The nanobody covers a patch of a cyanobacterial acylphosphatase where a helix lies beside the edge of a β-sheet. Structures and outcomes here are computed, not measured: the effect of each mutation is inferred from a prediction of the complex.

Target sequence: MEQIRAVVHGVVQGVGFRYHTRHTAQQLGVKGFVRNQPDGTVEIVAVGTSDQLNSLLDWANQGPVSAQVTKVEVDPHTGSAHFDDFTIER

Starting nanobody: QVQLQESGGGLVAAGGSLRLSCAASGNTSNIYWMGWYRQAPGKERELVASINNKNLIRYADSVKGRFTISRDNAKNTVYLAMASLKPEDTAVYYCAAELRRDPYSWELREEDIDYWGQGTQVTVSS

Modelled complex:
Amino acid sequence: MEQIRAVVHGVVQGVGFRYHTRHTAQQLGVKGFVRNQPDGTVEIVAVGTSDQLNSLLDWANQGPVSAQVTKVEVDPHTGSAHFDDFTIER
Amino acid sequence: QVQLQESGGGLVAAGGSLRLSCAASGNTSNIYWMGWYRQAPGKERELVASINNKNLIRYADSVKGRFTISRDNAKNTVYLAMASLKPEDTAVYYCAAELRRDPYSWELREEDIDYWGQGTQVTVSS
Repeated sequence: MEQIRAVVHGVVQGVGFRYHTRHTAQQLGVKGFVRNQPDGTVEIVAVGTSDQLNSLLDWANQGPVSAQVTKVEVDPHTGSAHFDDFTIER
Repeated sequence: QVQLQESGGGLVAAGGSLRLSCAASGNTSNIYWMGWYRQAPGKERELVASINNKNLIRYADSVKGRFTISRDNAKNTVYLAMASLKPEDTAVYYCAAELRRDPYSWELREEDIDYWGQGTQVTVSS
């Protein structure tokens, strides 16, 4: 199991990004959360296997049809939080 | 098969800026990750920044906010814009490339690198 933090840039708020991220994460079995950030980006914190996380990141680089993703910055997430589900956070 | 040619290194005063370039040539169509590693004297080589062919980007904590990686897929070239340079940024900077493979990683890992450049020296004077 790995933990990552990803920040999605582009036209990514107000386009259903968080809803579709949660849906995709739940289908993959990925735990964590997604939220909008004040700078217009979307933050994803995700826990899963390497394959699950790569699938989620591949999706996030594309985004829903209304989004325009320009880049995704990813880092290891060193937090010790335990997630039982994948949620939309504020 | 793939050659990586770095350019843009040199001597710069602290607080200054440099821009490194790395052009890939040869059989470049399967390059998935490109990025930069650096090695200072007496230290292990460390990741600086990486970018895949879809702009998935990672930075080392020590360079966040100061360095920017970008990639021009049409030119098979990766760039590292370095600003607010510090003496501790002094190192040989190596371009690195990983071909597409399974399993994927969300980062460019040193053990997965298929091709290295020759390195370019960056020296930051105080």

Numbering is sequential along each chain, not an antibody scheme, and mutated residues always belong to the nanobody. At the start, CDR2 pairs backbone to backbone with the target's edge strand at Val72 and Val74. In CDR3, Trp106 lies between target helix and sheet, and Arg109 forms a salt bridge with target Glu2. Each round mutates the baseline, the best design so far.

Round 1 tests Asn55→Ser + Tyr104→Pro. In CDR2, Asn55 hydrogen-bonds to the backbone of target Thr70 and rests against Lys71, while in CDR3, Tyr104 contacts target Asn54. The mutant is predicted to bind more avidly and becomes the baseline. Ser55 retains only the backbone bond to target Val72, Pro104 grazes the helix, and neighboring Pro103 now meets target Asp51. Proline may stiffen the loop usefully, although the two mutations cannot be separated.

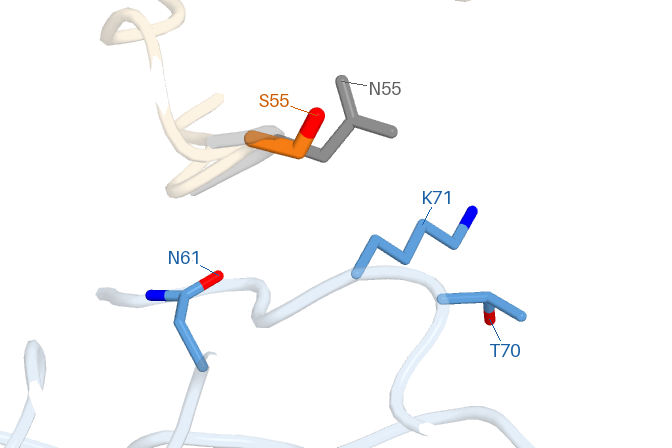
Asn55→Ser near target Asn61, Thr70 and Lys71, with the old side chain gray, the new one orange and target residues blue. Here and below, any dashes link polar atoms that lie close in one sampled model; a bond that most other predictions lack is treated as absent in the text.

Round 2 tests Tyr32→His + Tyr59→Phe. Tyr32 of CDR1 brushes target Asn54 and Asp58, and Tyr59 of CDR2 brushes target Glu73 and Asp75. The modelled hold is looser, so the baseline stands. His32 has no stable contact, perhaps because it is too short, and Phe59 remains peripheral. Such small contact changes explain little.

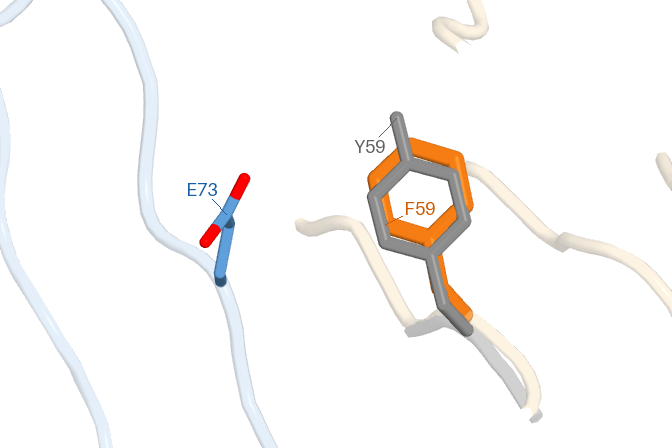
Tyr59→Phe beside target Glu73.

Round 3 tests Ile57→Thr + Pro104→Thr + Ser105→Tyr. Ile57 pairs with the edge strand and lies across target Lys71 and Glu73, while Pro104 and Ser105 skim the helix. The predicted outcome is a large decline. No reliable binding mode emerges; lost hydrophobic surface over the strand or added bulk beside the helix could be responsible.

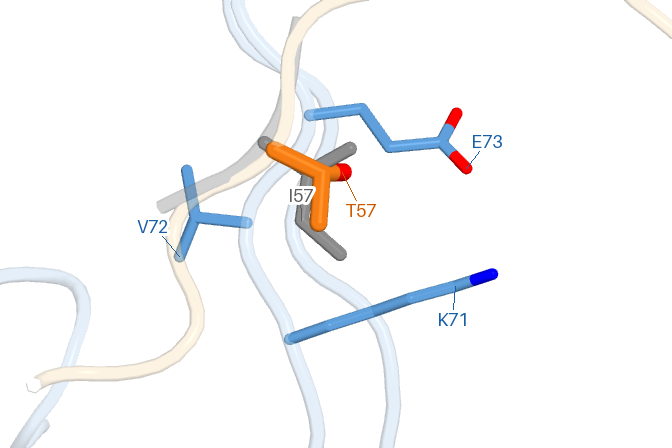
Ile57→Thr, overlaid on the baseline's pose, with target Lys71, Val72 and Glu73.

Round 4 tests Tyr32→Phe + Leu56→Met + Tyr59→Asp. Both tyrosines are peripheral, whereas Leu56 nestles against target Leu57, Val72 and Val74. This mutant is expected to bind far less avidly. Its placement is too uncertain to read contacts from, but Asp59 would put negative charge near target Glu73 and Asp75, a plausible liability.

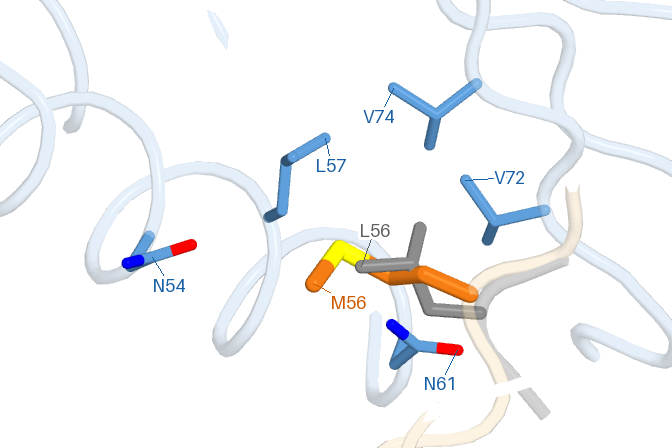
Leu56→Met among target Asn54, Leu57, Asn61, Val72 and Val74.

Round 5 tests Lys54→Glu + Ile57→Leu. Lys54 of CDR2 lightly touches target Asn61, and Ile57 sits on the edge strand. The computed hold is much looser. The complex has no well-defined arrangement. The charge reversal may be unfavorable because the nearby helix carries the target's acidic Asp58.

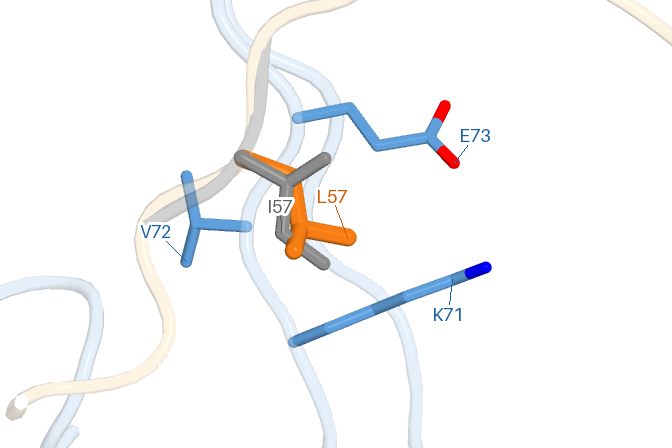
Ile57→Leu, overlaid on the baseline's pose, with target Lys71, Val72 and Glu73.

Round 6 tests Tyr32→Ser + Leu56→Tyr. Tyr32 lies at the helix surface, and Leu56 occupies the hydrophobic groove between helix and strand. Predicted binding declines sharply. No dependable pose results. An aromatic ring may be too large for the groove, and serine would lack Tyr32's reach.

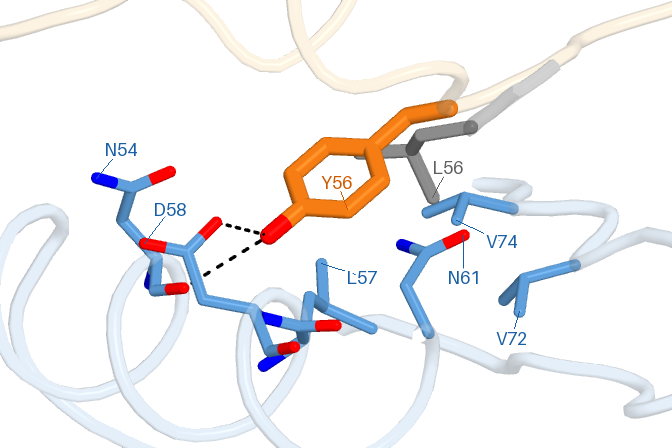
Leu56→Tyr among target Asn54, Leu57, Asp58, Asn61, Val72 and Val74.

Round 7 tests Ser55→Ala + Ile57→Leu. Both original residues make backbone bonds to the edge strand, and Ile57 also covers target Lys71 and Glu73. The mutant is predicted to bind less avidly. These contacts all persist, so they do not explain the loss; β-branched isoleucine may simply favor the strand conformation. Since the nanobody still docks with leucine here, Glu54 probably contributed to the larger decline in round 5.

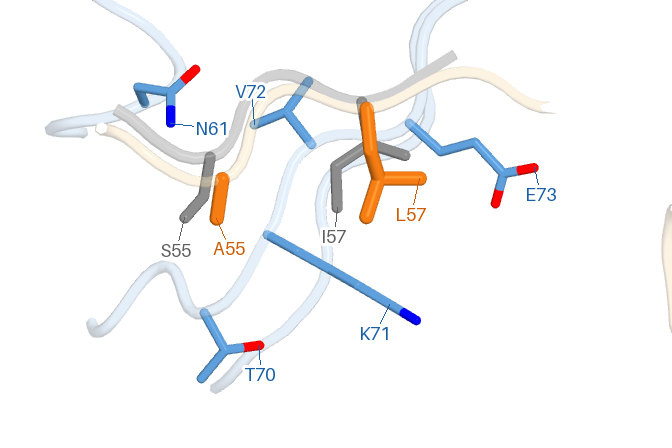
Ser55→Ala and Ile57→Leu near target Asn61 and the strand from Thr70 to Glu73.

Round 8 tests Leu56→Ile + Pro103→Lys. Leu56 touches target Leu57, Val72 and Val74, and Pro103 touches target Asp51. The modelled hold is tighter, and both mutations are carried forward. Ile56 keeps only the Leu57 contact and Ser55 loses its backbone bond, but Tyr32 and Ser105 gain hydrogen bonds to target Asn54 and Ser50, respectively. Lys103 rests on Asp51, where its charge may help, although no salt bridge appears. The nanobody seems to settle more closely against the helix.

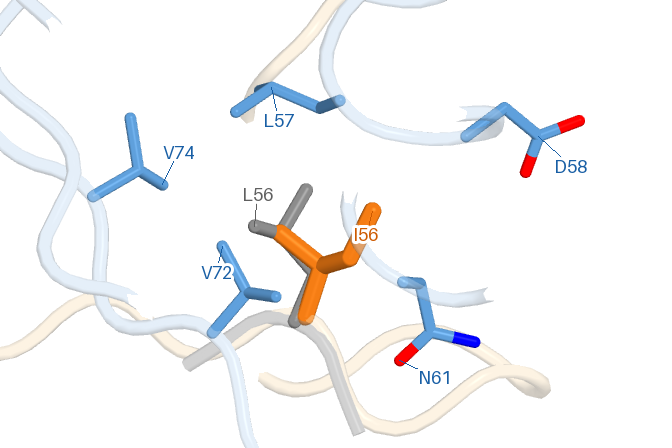
Leu56→Ile with target Leu57, Asp58, Asn61, Val72 and Val74.

Round 9 tests Ser55→Leu + Ile56→Thr + Ile57→Ala. In this baseline, Ser55 grazes the edge strand, Ile56 contacts target Leu57, and Ile57 supplies backbone pairing. The predicted outcome is an improvement, and all three enter the baseline. Thr56 hydrogen-bonds to target Asn61 while touching Val74, Ala57 preserves the pairing, and Leu55 makes little contact. Threonine's hydroxyl and methyl plausibly suit a groove with a polar rim and a hydrophobic floor, but this round does not isolate it.

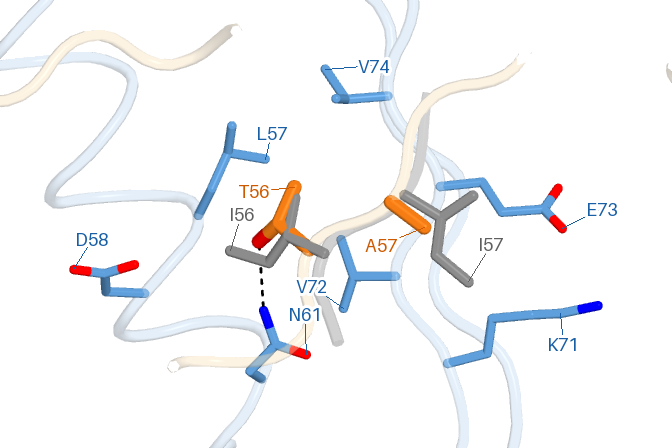
Ile56→Thr and Ile57→Ala with target Leu57, Asn61 and the strand from Lys71 to Val74.

Round 10 tests Lys54→Val + Thr56→Asn + Trp106→Tyr. Lys54 now lies on target Asp58, and both it and Thr56 hydrogen-bond to target Asn61. Trp106 bonds to target Glu2 and spans helix and sheet. The mutant is expected to bind far less avidly and is discarded. It cannot be placed with confidence, and with three contact sites altered together, no single cause can be assigned.

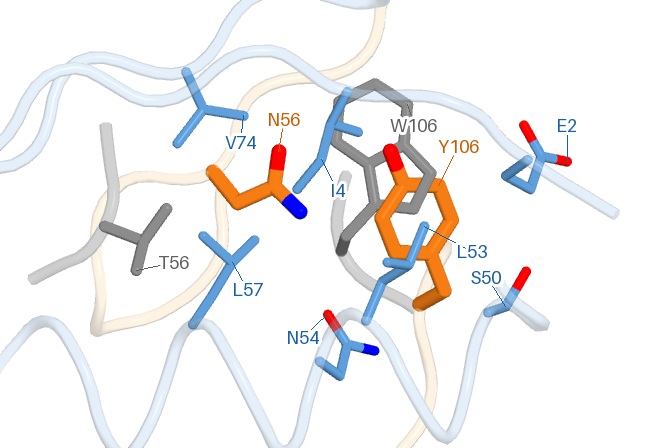
Trp106→Tyr and Thr56→Asn with target Glu2, Ile4, Leu53, Leu57 and Val74.

Round 11 tests Leu55→Asn + Thr56→Leu. Leu55 is marginal to the interface, while Thr56 bridges target Asn61 and Val74. The computed hold is much looser. No clear pose emerges. Leucine cannot supply threonine's hydrogen bond, but the starting design docks with this same pair, so the effect probably depends on the surrounding mutations.

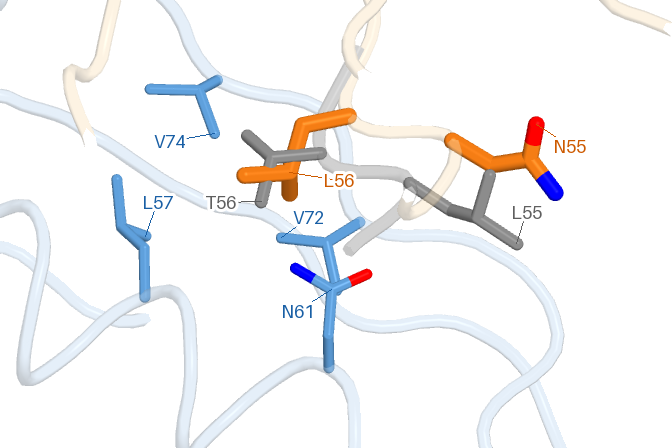
Thr56→Leu and Leu55→Asn near target Leu57, Asn61, Val72 and Val74.

Round 12 tests Ala57→Ser + Tyr59→Pro. Ala57 pairs with the edge strand, and Tyr59 now rests on target Glu73. Predicted binding suffers a large decline. The docking is unresolved. Proline lacks a backbone NH and could distort the nanobody strand that presents the pairing residues.

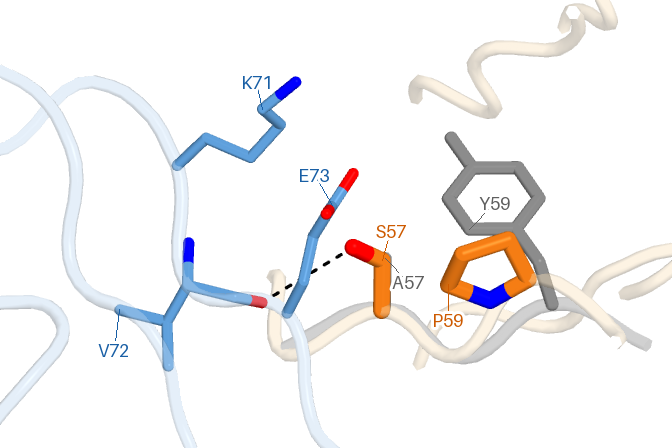
Ala57→Ser and Tyr59→Pro beside target Lys71, Val72 and Glu73.

Round 13 tests Leu55→Ser + Ala57→Ile. Leu55 skims target Asn61 and Val72, and Ala57 binds through its backbone alone. The mutant is predicted to bind more avidly and replaces the baseline. Ile57 adds packing across target Lys71 and Glu73, a likely benefit, while Ser55 remains peripheral. This design differs from the round 8 baseline only by Ile56→Thr, so the two successive gains isolate threonine as the better residue there.

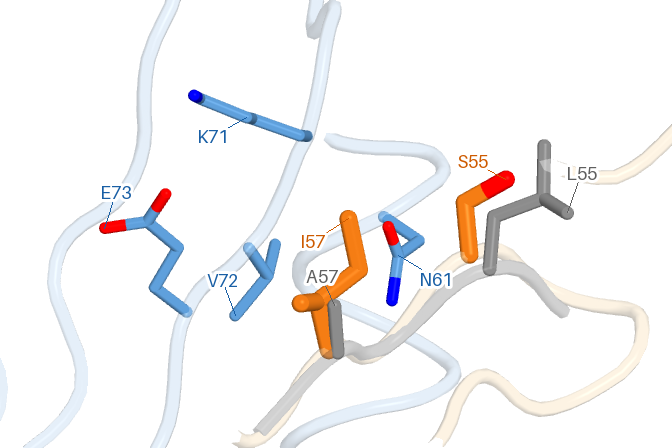
Ala57→Ile and Leu55→Ser with target Asn61, Lys71, Val72 and Glu73.

Round 14 tests Tyr59→Ser + Trp106→Phe. Tyr59 is again peripheral. Trp106 hydrogen-bonds to target Glu2 and contacts Ile4, the helix and the strand from Val74 to Pro76. The modelled hold is much looser. Phe106 still meets Ile4 and the helix but loses that strand and the hydrogen bond, while Tyr32 loses its bonds to the helix and Lys103 leaves target Asp51. The indole's size and NH probably both matter, although Ser59 may contribute.

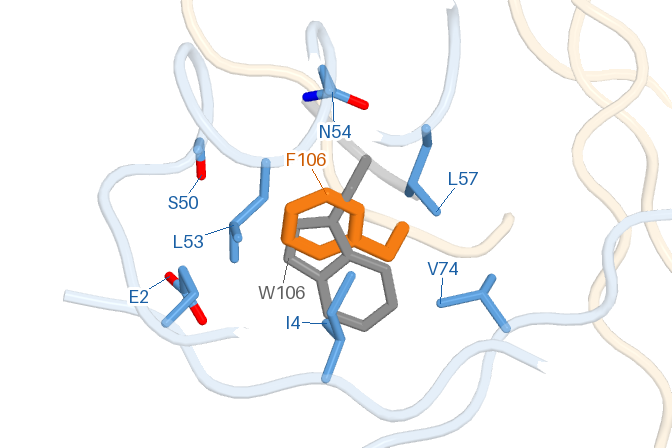
Trp106→Phe among target Glu2, Ile4, Ser50, Leu53, Asn54, Leu57 and Val74.

Round 15 tests Lys103→Val + Pro104→Asn + Ser105→Gly. Lys103 contacts target Asp51, Pro104 skims the helix, and Ser105 hydrogen-bonds to target Ser50. The predicted outcome is a decline. Val103 still touches Asp51 and Asn104 gains a backbone hydrogen bond with target Asn54, but the Ser50 bond disappears. Lost charge and a more flexible loop may also outweigh the new contact.

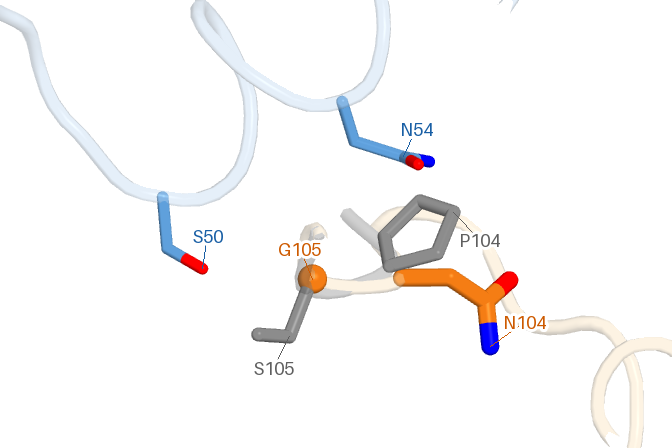
Pro104→Asn and Ser105→Gly beside target Ser50 and Asn54.

Round 16 tests Tyr32→Pro + Pro104→Ser. Tyr32 hydrogen-bonds to target Asn54 and Asp58, while Pro104 makes only glancing contact. The mutant is expected to bind far less avidly. Pro32 does not engage the target, and Lys103 leaves target Asp51. Ser104 gains helix contacts and Lys54 forms a salt bridge with target Asp58, but these apparently cannot offset the lost tyrosine bonds and altered loops.

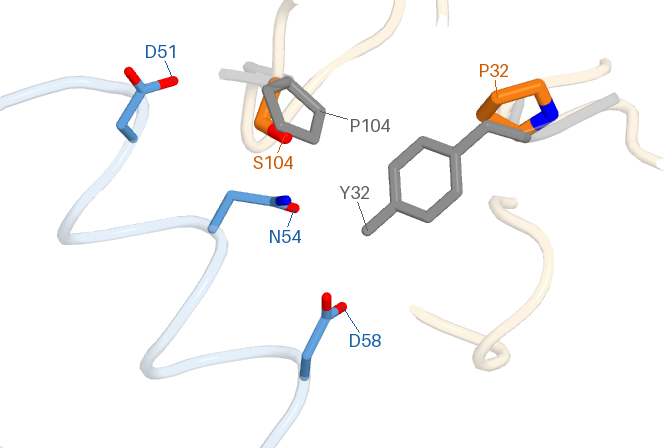
Pro104→Ser and Tyr32→Pro near target Asp51, Asn54 and Asp58.

Round 17 tests Lys54→Leu + Ser105→Asp. Lys54 lies against target Asp58 and Asn61, with a backbone hydrogen bond involving the latter, and Ser105 bonds to target Ser50. The computed hold is much looser. Both new residues touch the same partners, but neither hydrogen bond survives. Removing a positive charge and adding a negative one probably also suits this acidic helix poorly.

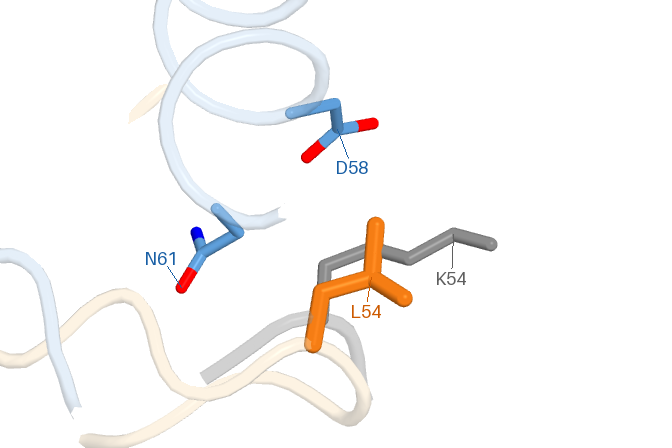
Lys54→Leu against target Asp58 and Asn61.

Round 18 tests Thr56→Val + Tyr59→Phe + Arg100→Phe. Thr56 bonds to target Asn61, Tyr59 brushes the edge strand, and Arg100 of CDR3 brushes target Asp58. Predicted binding declines sharply, and the baseline is retained. Val56 contacts target Leu57 and Val74 without the hydrogen bond, Phe59 stays marginal, and Phe100 has no lasting contact. Valine nearly matches threonine in shape, which points to the hydroxyl, but the lost arginine charge could matter as well.

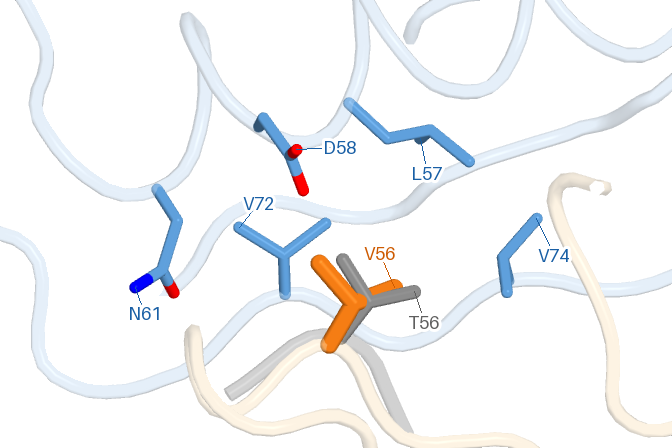
Thr56→Val among target Leu57, Asp58, Asn61, Val72 and Val74.

The best design is that of round 13, carrying Asn55→Ser + Leu56→Thr + Pro103→Lys + Tyr104→Pro. Its interface is modelled with confidence, and it is predicted to bind far better than the starting nanobody.

Final nanobody: QVQLQESGGGLVAAGGSLRLSCAASGNTSNIYWMGWYRQAPGKERELVASINNKSTIRYADSVKGRFTISRDNAKNTVYLAMASLKPEDTAVYYCAAELRRDKPSWELREEDIDYWGQGTQVTVSS

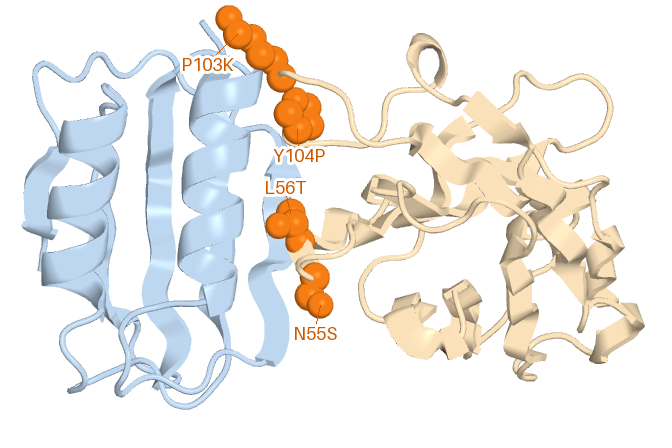
The final complex, with the target pale blue, the nanobody pale orange and side chains that differ from the start as orange spheres.

The predictions favor a binder that engages both the edge strand and the helix of this target. On the strand, they favor backbone pairing with target Val72 and Val74, with isoleucine at nanobody position 57 covering target Lys71 and Glu73. Position 56 is best served by threonine, which bonds to target Asn61 while touching Val74. Tryptophan at 106 spans helix and sheet and bonds to target Glu2. The salt bridges from nanobody Arg109 to target Glu2 and from Lys64 to target Asp75 persist, though neither is tested.

Along the helix, the favored side chains are polar or basic: Tyr32 toward target Asn54 and Asp58, Ser105 toward Ser50, and lysines at 54 and 103 beside Asp58 and Asp51. Ser55 and Pro104 make little contact and may mainly support loop shape. The predictions disfavor added negative charge near this acidic surface, an aromatic residue at 56, a smaller ring at 106, and replacement of Tyr32 or Tyr59. Because every round combines mutations, most of these preferences remain inferences.